# Exploring an antibody interface on a DUF1858 protein

The binder covers a mostly helical surface on a DUF1858 domain-containing protein from Aquificaceae. Acidic side chains lie beside a glycine, with hydrophobic residues and an arginine nearby.

Target sequence: MAAVMRFSEDMPLTTLLEIAPECEEILMNYGLKKIKEDGVYEIVVPRLTIKGFITLMNLKEEQKEELVSKLEEIYNKKLSGG

The binder is an antibody Fv, with heavy (HC) and light (LC) variable domains, each numbered sequentially. Residues without a chain label belong to the target.

Starting binder: VH: EVQLVESGGGLVQPGGSLRLSCAASGYTISDSNMNWVRQAPGKGLEWVGRINAETGSTQYSGKFKGRFTISADTSKNTAYLQMNSLRAEDTAVYYCARGNYKGFFALDVWGQGTLVTVSS VL: DIQMTQSPSSLSASVGDRVTITCRSSQSALQEVFDPLLEWYQQKPGKAPKLLIYKASSLQSGVPSRFSGSGSGTDFTLTISSLQPEDFATYYCFQFNINSSTFGQGTKVEIK

Computed backbone of the complex, before any changes:
């Protein structure tokens, strides 16, 4: 099992998605859908942290705050067993 | 044995249009991106664009600015390059090349190329 | 769009020489997120290009070990440790990016 990590924007996307797969649908709404449609998901996603994704998608500060909040909520729920 | 075969090249006048084909065999094009790359006589390689044949999503070099369109027909296992408003500087050998096949992202299979000549 | 500049544009060398070719990418926002996927291709006259190096330094299967790649960020190098008769060709760097990809202008390696 992967070691328990506190939520962080420096977290690899692959680690986030392994622990909290529901986060993928959230990320789809913030730009990951285009990466998948372009056929480059397997190239791009393994190389990104959450912060890297935010930068790559050029998210505005409001969008960044919204995304991080949604991801953190889901992730912390997984860590608490529920 | 994976092969890509380009066709549809030829002589065309400035302002004309031409559609190139890239027929794939030995694999299913919806499993990859298909790239178009050109090379003017005596010049270097120039990336034109690519398509995810499964979804139809495309990316292009900004140099071509809407004059070229990449498409794919998965039932024919074939990708296309539609070239419009052709100019003399579009004279080149046009290659197709497979990329991002089953996680391998380099351009690992290339066709032989087809020559497009744009001349008065 | 990202520009890729190779140096030199051409060179003359003898069999057995060590050859070094460089490739520099222009700055872009994508370089700040992750290293670009940089590849090296060899092309002989009348032939399609052939992949030599991917991910800047990984040797493609079937490519002789005298070929090596290095570099990161914006500066990359292809090295041929001991040039062979079959290595006289034109070499291209290529950068994959999610919105666009770009070849360098090429380096022609000629027999001295």
């Amino acid at each position: 099992m992967a070691a328990v990590m506190r939520f962080s924007e420096d977290m690899p996307l692959t680690t986030l998605l392994e622990i909290a797969p529901e986060c993928e649908e959230i990320l789809m709404n913030y730009g990951l859908k285009k990466i998948k449609e372009d056929g480059v998901y397997e190239i791009v996603v393994p190389r990104l942290t959450i912060k890297g994704f935010i930068t790559l998608m050029n998210l505005k500060e409001e969008q960044k705050e919204e995304l991080v909040s949604k991801l953190e909520e889901i992730y912390n729920k997984k860590l608490s067993g529920g | 044995e994976v092969q890509l075969v380009e066709s549809g090249g030829g002589l065309v006048q400035p302002g004309g249009s031409l559609r190139l084909s890239c027929a794939a065999s030995g694999y299913t094009i919806s499993d990859s991106n298909m790239n178009w790359v050109r090379q003017a006589p005596g010049k270097g390689l120039e990336w034109v664009g690519r398509i995810n044949a499964e979804t139809g999503s495309t990316q292009y070099s900004g140099k071509f600015k809407g004059r070229f369109t990449i498409s794919a027909d998965t039932s024919k296992n074939t990708a296309y390059l539609q070239m419009n408003s052709l100019r003399a500087e579009d004279t080149a050998v046009y290659y197709c090349a497979r990329g991002n096949y089953k996680g391998f992202f380099a351009l690992d299979v290339w066709g032989q190329g087809t020559l497009v000549t744009v001349s008065s | 769009d990202i520009q890729m500049t190779q140096s030199p544009s051409s060179l003359s060398a003898s069999v057995g020489d060590r050859v070094t070719i460089t490739c520099r990418s222009s700055q872009s926002a994508l370089q700040e997120v992750f290293d670009p996927l940089l590849e090296w291709y060899q092309q002989k006259p009348g032939k399609a290009p052939k992949l030599l190096i991917y991910k800047a330094s990984s040797l493609q299967s079937g490519v002789p070990s005298r070929f090596s790649g290095s570099g990161s960020g914006t500066d990359f190098t292809l090295t041929i440790s001991s040039l062979q008769p079959e290595d006289f060709a034109t070499y291209y760097c290529f950068q994959f990016n999610i919105n666009s990809s770009t070849f360098g202008q090429g380096t022609k390696v000629e027999i001295k």

All structures and binding outcomes here are computed predictions, not measurements. Each mutant is compared with the parent sequence, meaning the best design so far.

## S to H at HC position 57

Would histidine here likely compromise the binder's hold? Yes, the predicted hold is far weaker.

HC S57, in CDR-H2, hydrogen-bonds to D38. The mutant cannot be placed reliably, so crowding by the larger ring is only a possible explanation.

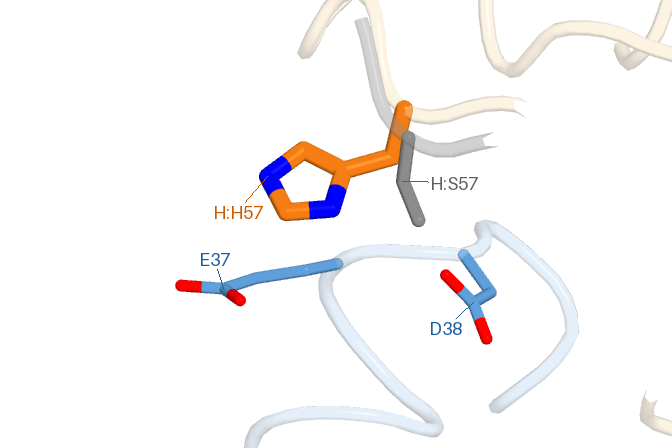
S to H at HC position 57 near E37 and D38, with the old side chain gray, the new one orange and target residues blue. Here and below, any dashes link polar atoms that lie close in one sampled model; the text goes by what most predictions agree on, which may be fewer bonds.

## N to L at HC position 100

How does leucine here affect binding strength? Predicted strength decreases.

HC N100, in CDR-H3, hydrogen-bonds to the G39 backbone and rests against I43. Leucine touches V40 and I43 but loses the bond, and HC N52 loses contact with G39. The added hydrophobic contact apparently cannot compensate.

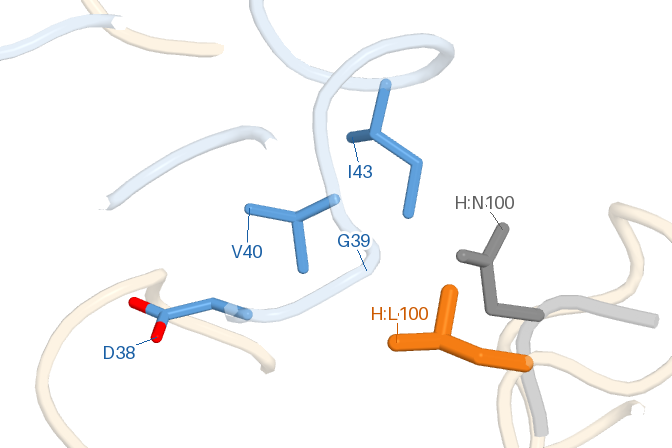
N to L at HC position 100, with G39, V40 and I43.

## N to E at HC position 33

Is glutamate here likely to harm binding? Yes, severe harm is predicted.

HC N33, in CDR-H1, hydrogen-bonds to the D38 backbone. No dependable arrangement emerges for the mutant, but its negative charge may be unwelcome beside acidic D38.

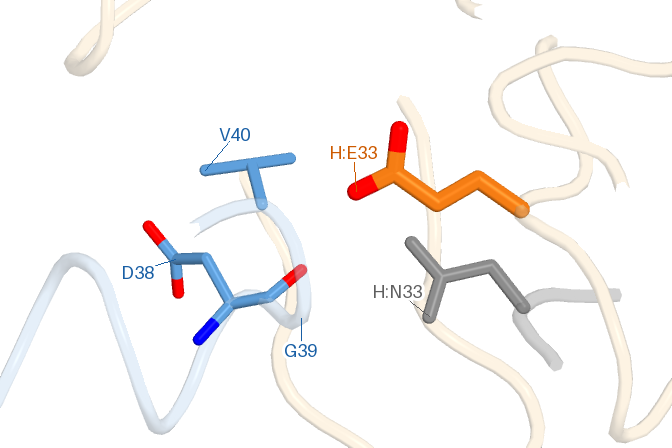
N to E at HC position 33, with D38, G39 and V40.

## N to R at HC position 33

Does the arginine mutant bind less or more avidly than the parent sequence? Far less avidly, by prediction.

Whether anything replaces the D38 backbone bond is unclear, because the binding geometry is uncertain. Arginine complements the local charge but may be too long.

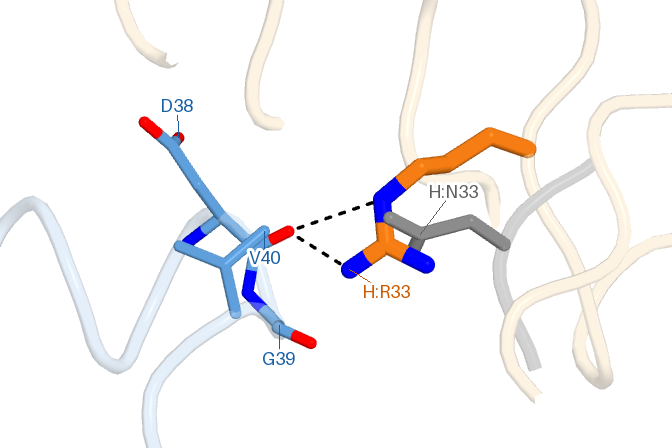
N to R at HC position 33, with D38, G39 and V40.

## N to K at HC position 52

Would lysine here loosen the binder's grip? Yes, a weaker grip is expected.

HC N52, in CDR-H2, hydrogen-bonds to the E37 backbone and lies against D38 and G39. Lysine keeps the packing but loses the bond, suggesting that positive charge cannot replace a well-placed amide.

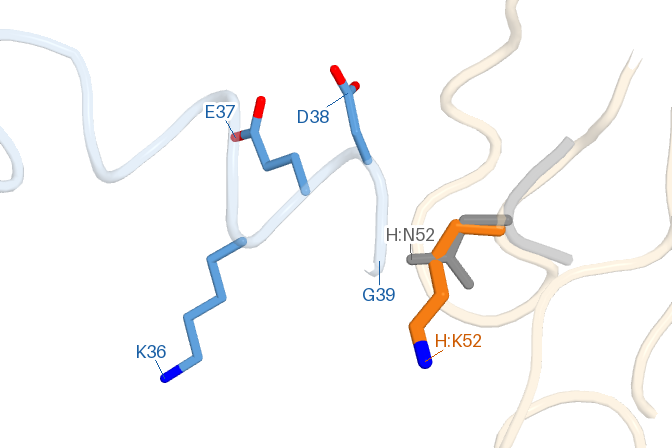
N to K at HC position 52, with E37, D38 and G39.

## N to L at HC position 52

What does leucine here do to binding strength? Computed strength falls sharply.

Leucine roughly matches asparagine in size, but its side chain cannot hydrogen-bond to the E37 backbone. That may contribute, although the mutant's contacts cannot be established.

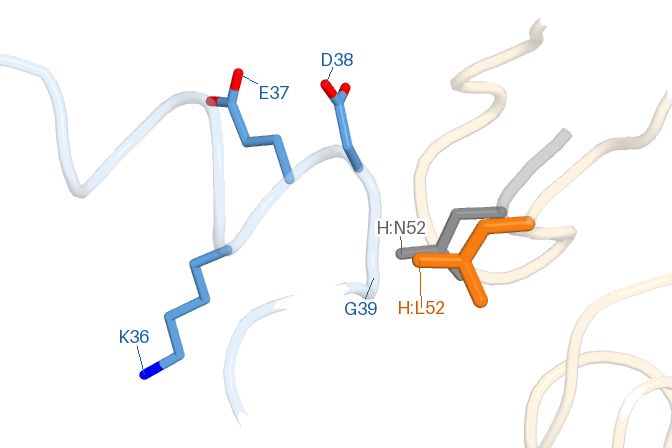
N to L at HC position 52, with E37, D38 and G39.

## N to M at HC position 33

Is methionine here likely to be harmful? Yes, predicted binding weakens.

The D38 backbone bond disappears, and methionine only grazes D38, G39 and V40. It seems to offer too little packing in exchange.

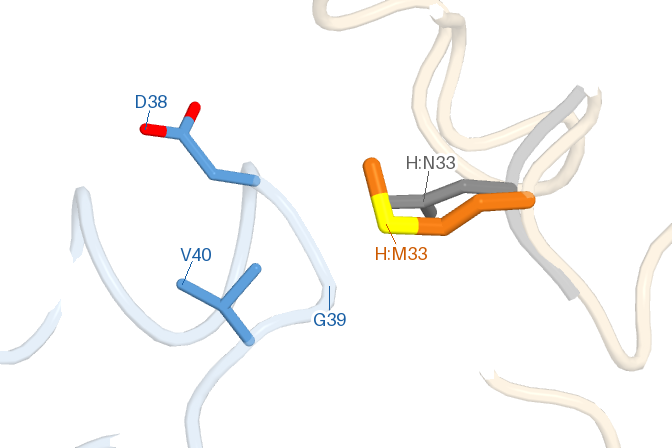
N to M at HC position 33, with D38, G39 and V40.

## N to R at HC position 52

Is binding less or more avid with arginine here? It is modelled as less avid.

Arginine still meets D38 and G39 but loses the E37 backbone bond. HC Q59 stops packing against D38, while LC I98 gains contact with I35. As with lysine and leucine, losing asparagine's bond is a plausible cause.

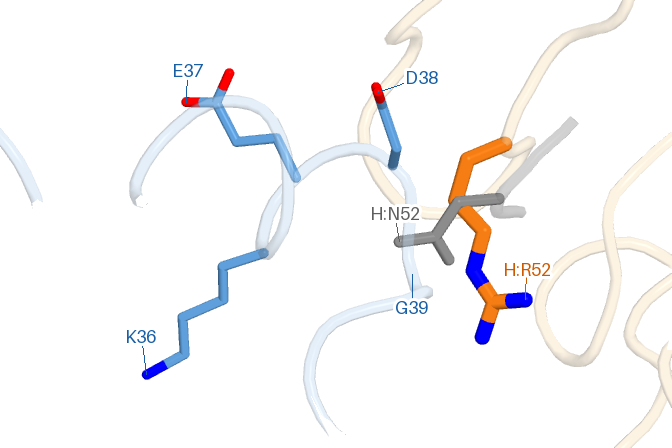
N to R at HC position 52, with E37, D38 and G39.

## N to W at HC position 33

Would tryptophan here compromise the hold? Yes, the predicted loss is large.

A bulky double ring replaces the small amide bonded to the D38 backbone. It may simply not fit, though there is no trustworthy complex to confirm this.

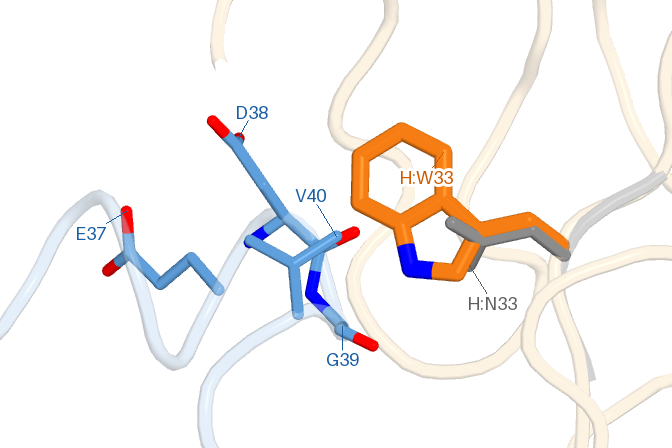
N to W at HC position 33, laid onto the earlier design's pose beside D38, G39 and V40.

## S to I at HC position 57

How does isoleucine here change binding strength? Predicted strength drops steeply.

The hydroxyl that bonds to D38 is gone, and the mutant's placement is unresolved. Together with histidine, this suggests a preference for a small hydrogen-bonding side chain.

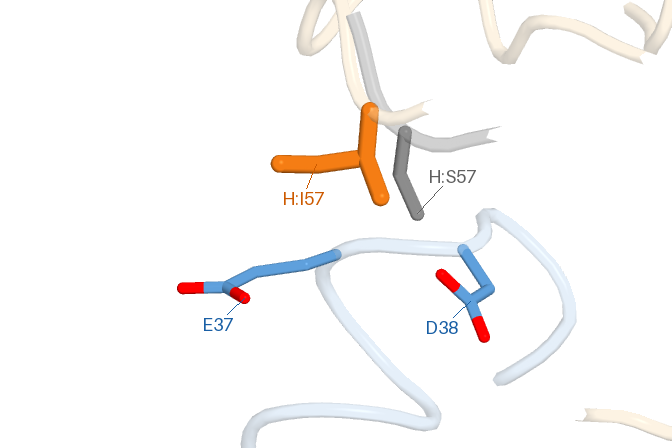
S to I at HC position 57, with E37 and D38.

## F to L at LC position 34

Is leucine here likely to hurt binding? No, it is predicted to be about neutral.

LC F34, in CDR-L1, contacts R47 and L48. Leucine keeps only R47, while the LC D35 backbone gains a hydrogen bond to that arginine. These changes may offset each other, and the starting binder remains the parent sequence.

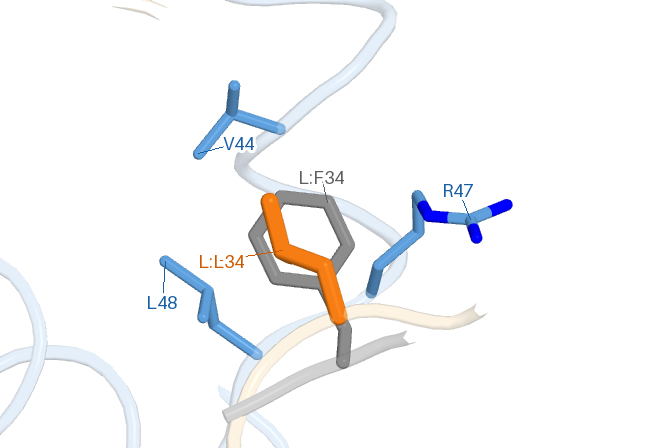
F to L at LC position 34, with V44, R47 and L48.

## N to L at HC position 33

Does this leucine mutant bind less or more avidly? More avidly, by prediction, and the substitution is carried forward.

Leucine trades the D38 backbone bond for packing against G39, and LC V33 gains contact with L48. Glycine leaves its backbone accessible, and compact leucine may fit there better than the longer or bulkier replacements.

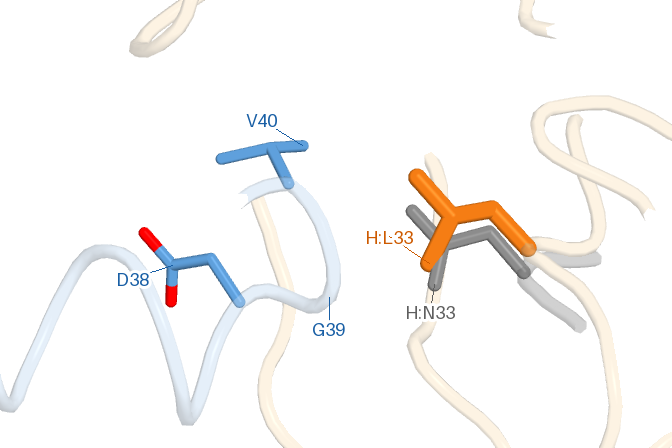
N to L at HC position 33, with D38, G39 and V40.

## F to Q at LC position 34

Would glutamine here weaken the hold? Unlikely; the predicted hold tightens, and glutamine joins the parent sequence.

LC F34 by now contacts only R47, whereas glutamine reaches P46 too. LC L30 gains contact with R47, and LC V33 leaves L48. The loop may be settling more favorably around P46 and R47.

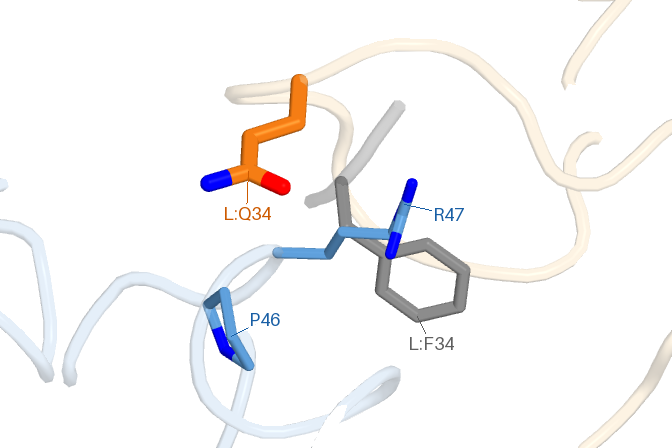
F to Q at LC position 34, with the old binder laid onto the new pose beside P46 and R47.

## F to Q at LC position 96

What is the impact of glutamine here? Computed binding strength decreases greatly.

LC F96, in CDR-L3, sits against V40 and I43. The mutant has no reliable docking arrangement, but a polar amide probably covers these hydrophobic side chains poorly.

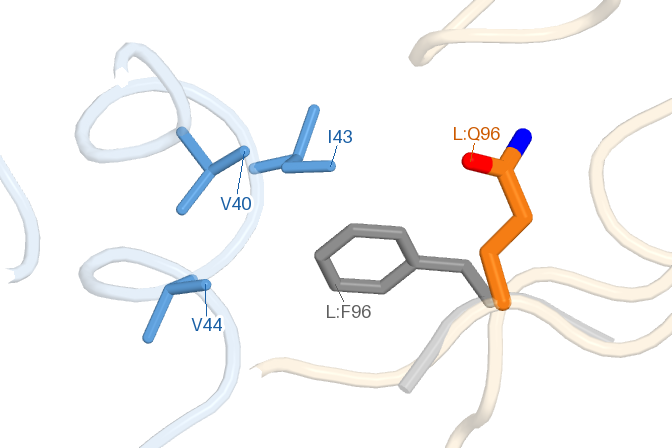
F to Q at LC position 96, laid onto the earlier design's pose beside V40, I43 and V44.

## Y to R at HC position 101

Is arginine here likely to harm binding? No, a benefit is predicted, and the substitution is kept.

HC Y101, in CDR-H3, makes no consistent target contact. Arginine hydrogen-bonds to the G39 backbone and lies along G39 and I43. Its long stem and hydrogen-donating tip appear to put an idle position to work.

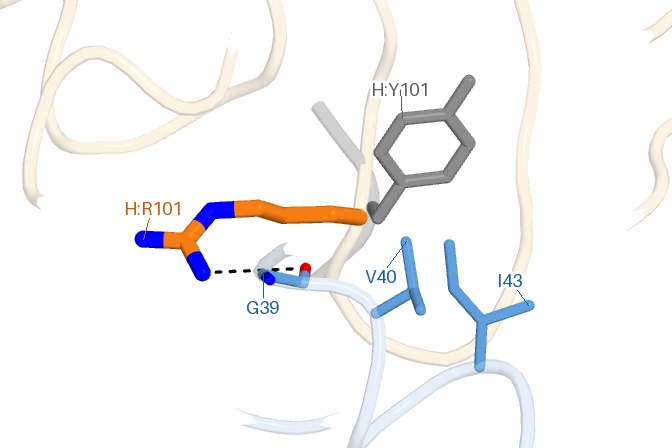
Y to R at HC position 101, with G39, V40 and I43.

## L to F at LC position 30

Does phenylalanine here make binding less or more avid? Predicted binding is about equally avid, so leucine stays.

LC L30, in CDR-L1, already touches V44, L48 and L56. The ring keeps these and adds R47, suggesting that leucine covers the patch adequately.

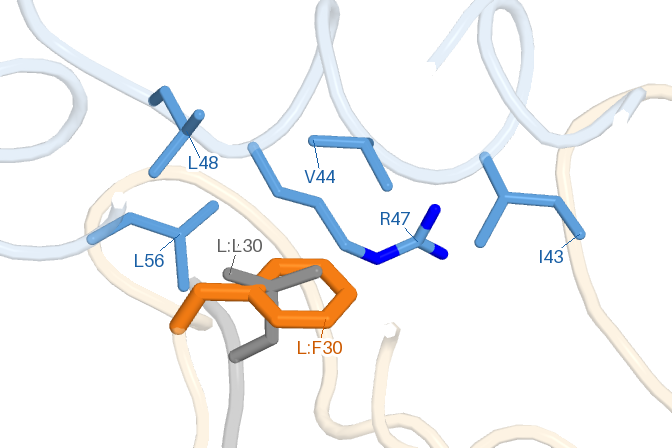
L to F at LC position 30, with V44, R47, L48 and L56.

## Q to F at LC position 34

Would restoring phenylalanine compromise the hold? Unlikely; the computed hold is about the same, and glutamine stays.

The ring keeps R47 and exchanges P46 for L48. HC L33 gains contact with G39, and LC V33 trades R47 for G52. However, HC R101 loses its G39 bond and LC L30 leaves V44. These shifts may cancel, and glutamine's earlier advantage seems to depend on the surrounding sequence.

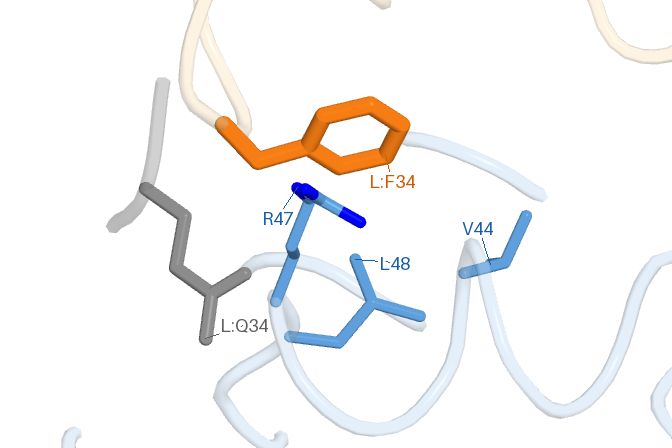
Q to F at LC position 34, with the old binder laid onto the new pose beside V44, R47 and L48.

## D to S at LC position 35

How does serine here affect binding strength? Predicted strength is essentially unchanged, so aspartate stays.

Both residues hydrogen-bond to R47 through their own backbone, which probably explains why this CDR-L1 substitution matters little.

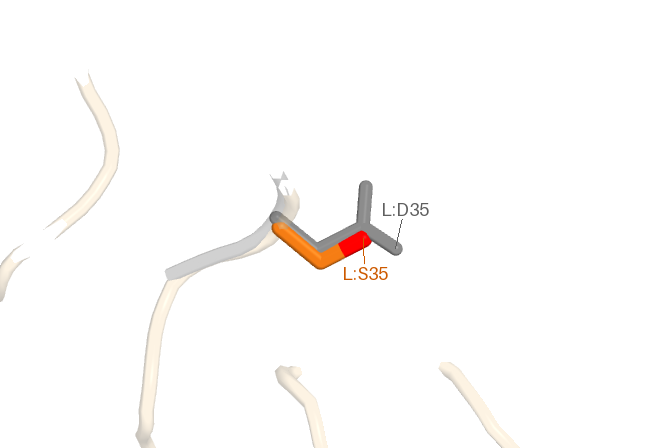
D to S at LC position 35, with no target residue close enough to draw.

## The resulting design

The best design combines N to L at HC position 33, F to Q at LC position 34 and Y to R at HC position 101. It is predicted to bind far better than the starting binder, with a confidently modelled interface.

Final binder: VH: EVQLVESGGGLVQPGGSLRLSCAASGYTISDSLMNWVRQAPGKGLEWVGRINAETGSTQYSGKFKGRFTISADTSKNTAYLQMNSLRAEDTAVYYCARGNRKGFFALDVWGQGTLVTVSS VL: DIQMTQSPSSLSASVGDRVTITCRSSQSALQEVQDPLLEWYQQKPGKAPKLLIYKASSLQSGVPSRFSGSGSGTDFTLTISSLQPEDFATYYCFQFNINSSTFGQGTKVEIK

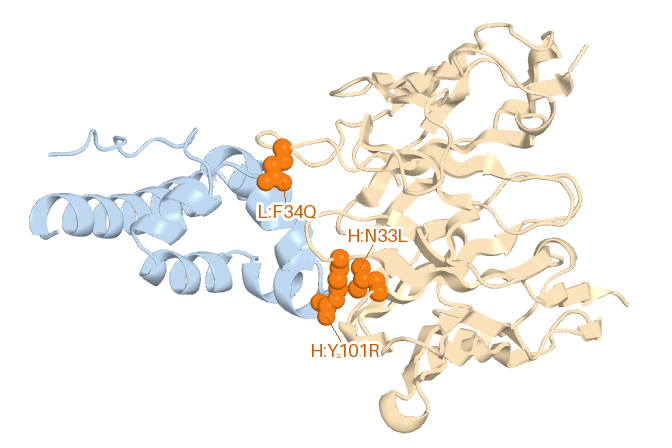
The whole final complex, with the target pale blue, the binder pale orange and side chains that differ from the start as orange spheres.

## What this target wants from a binder

At E37 and D38, the predictions favor neutral hydrogen-bonding side chains, particularly HC N52 and the small HC S57. HC T55 and HC Q59 also bond there, though neither is varied. Around G39, they favor compact, hydrophobic HC L33, the amide of HC N100 and the long hydrogen-bond donor HC R101.

Over V40 and I43, they favor hydrophobic cover from LC F96, with HC F105 and LC L37 also meeting I43. LC L30 and LC I98 cover L56, while CDR-L1 surrounds R47 with packing and backbone hydrogen bonds. This loop appears more tolerant: LC position 30 accepts leucine or phenylalanine, position 34 glutamine or phenylalanine in the final background, and position 35 aspartate or serine.

The predictions argue against charged, long or bulky residues at HC position 33, larger side chains at HC position 57, leucine at HC position 100, and glutamine at LC position 96. They also disfavor trading the backbone bond of HC N52 for hydrophobicity or positive charge. On this surface, shape and hydrogen-bond placement appear to count for more than opposite charge alone.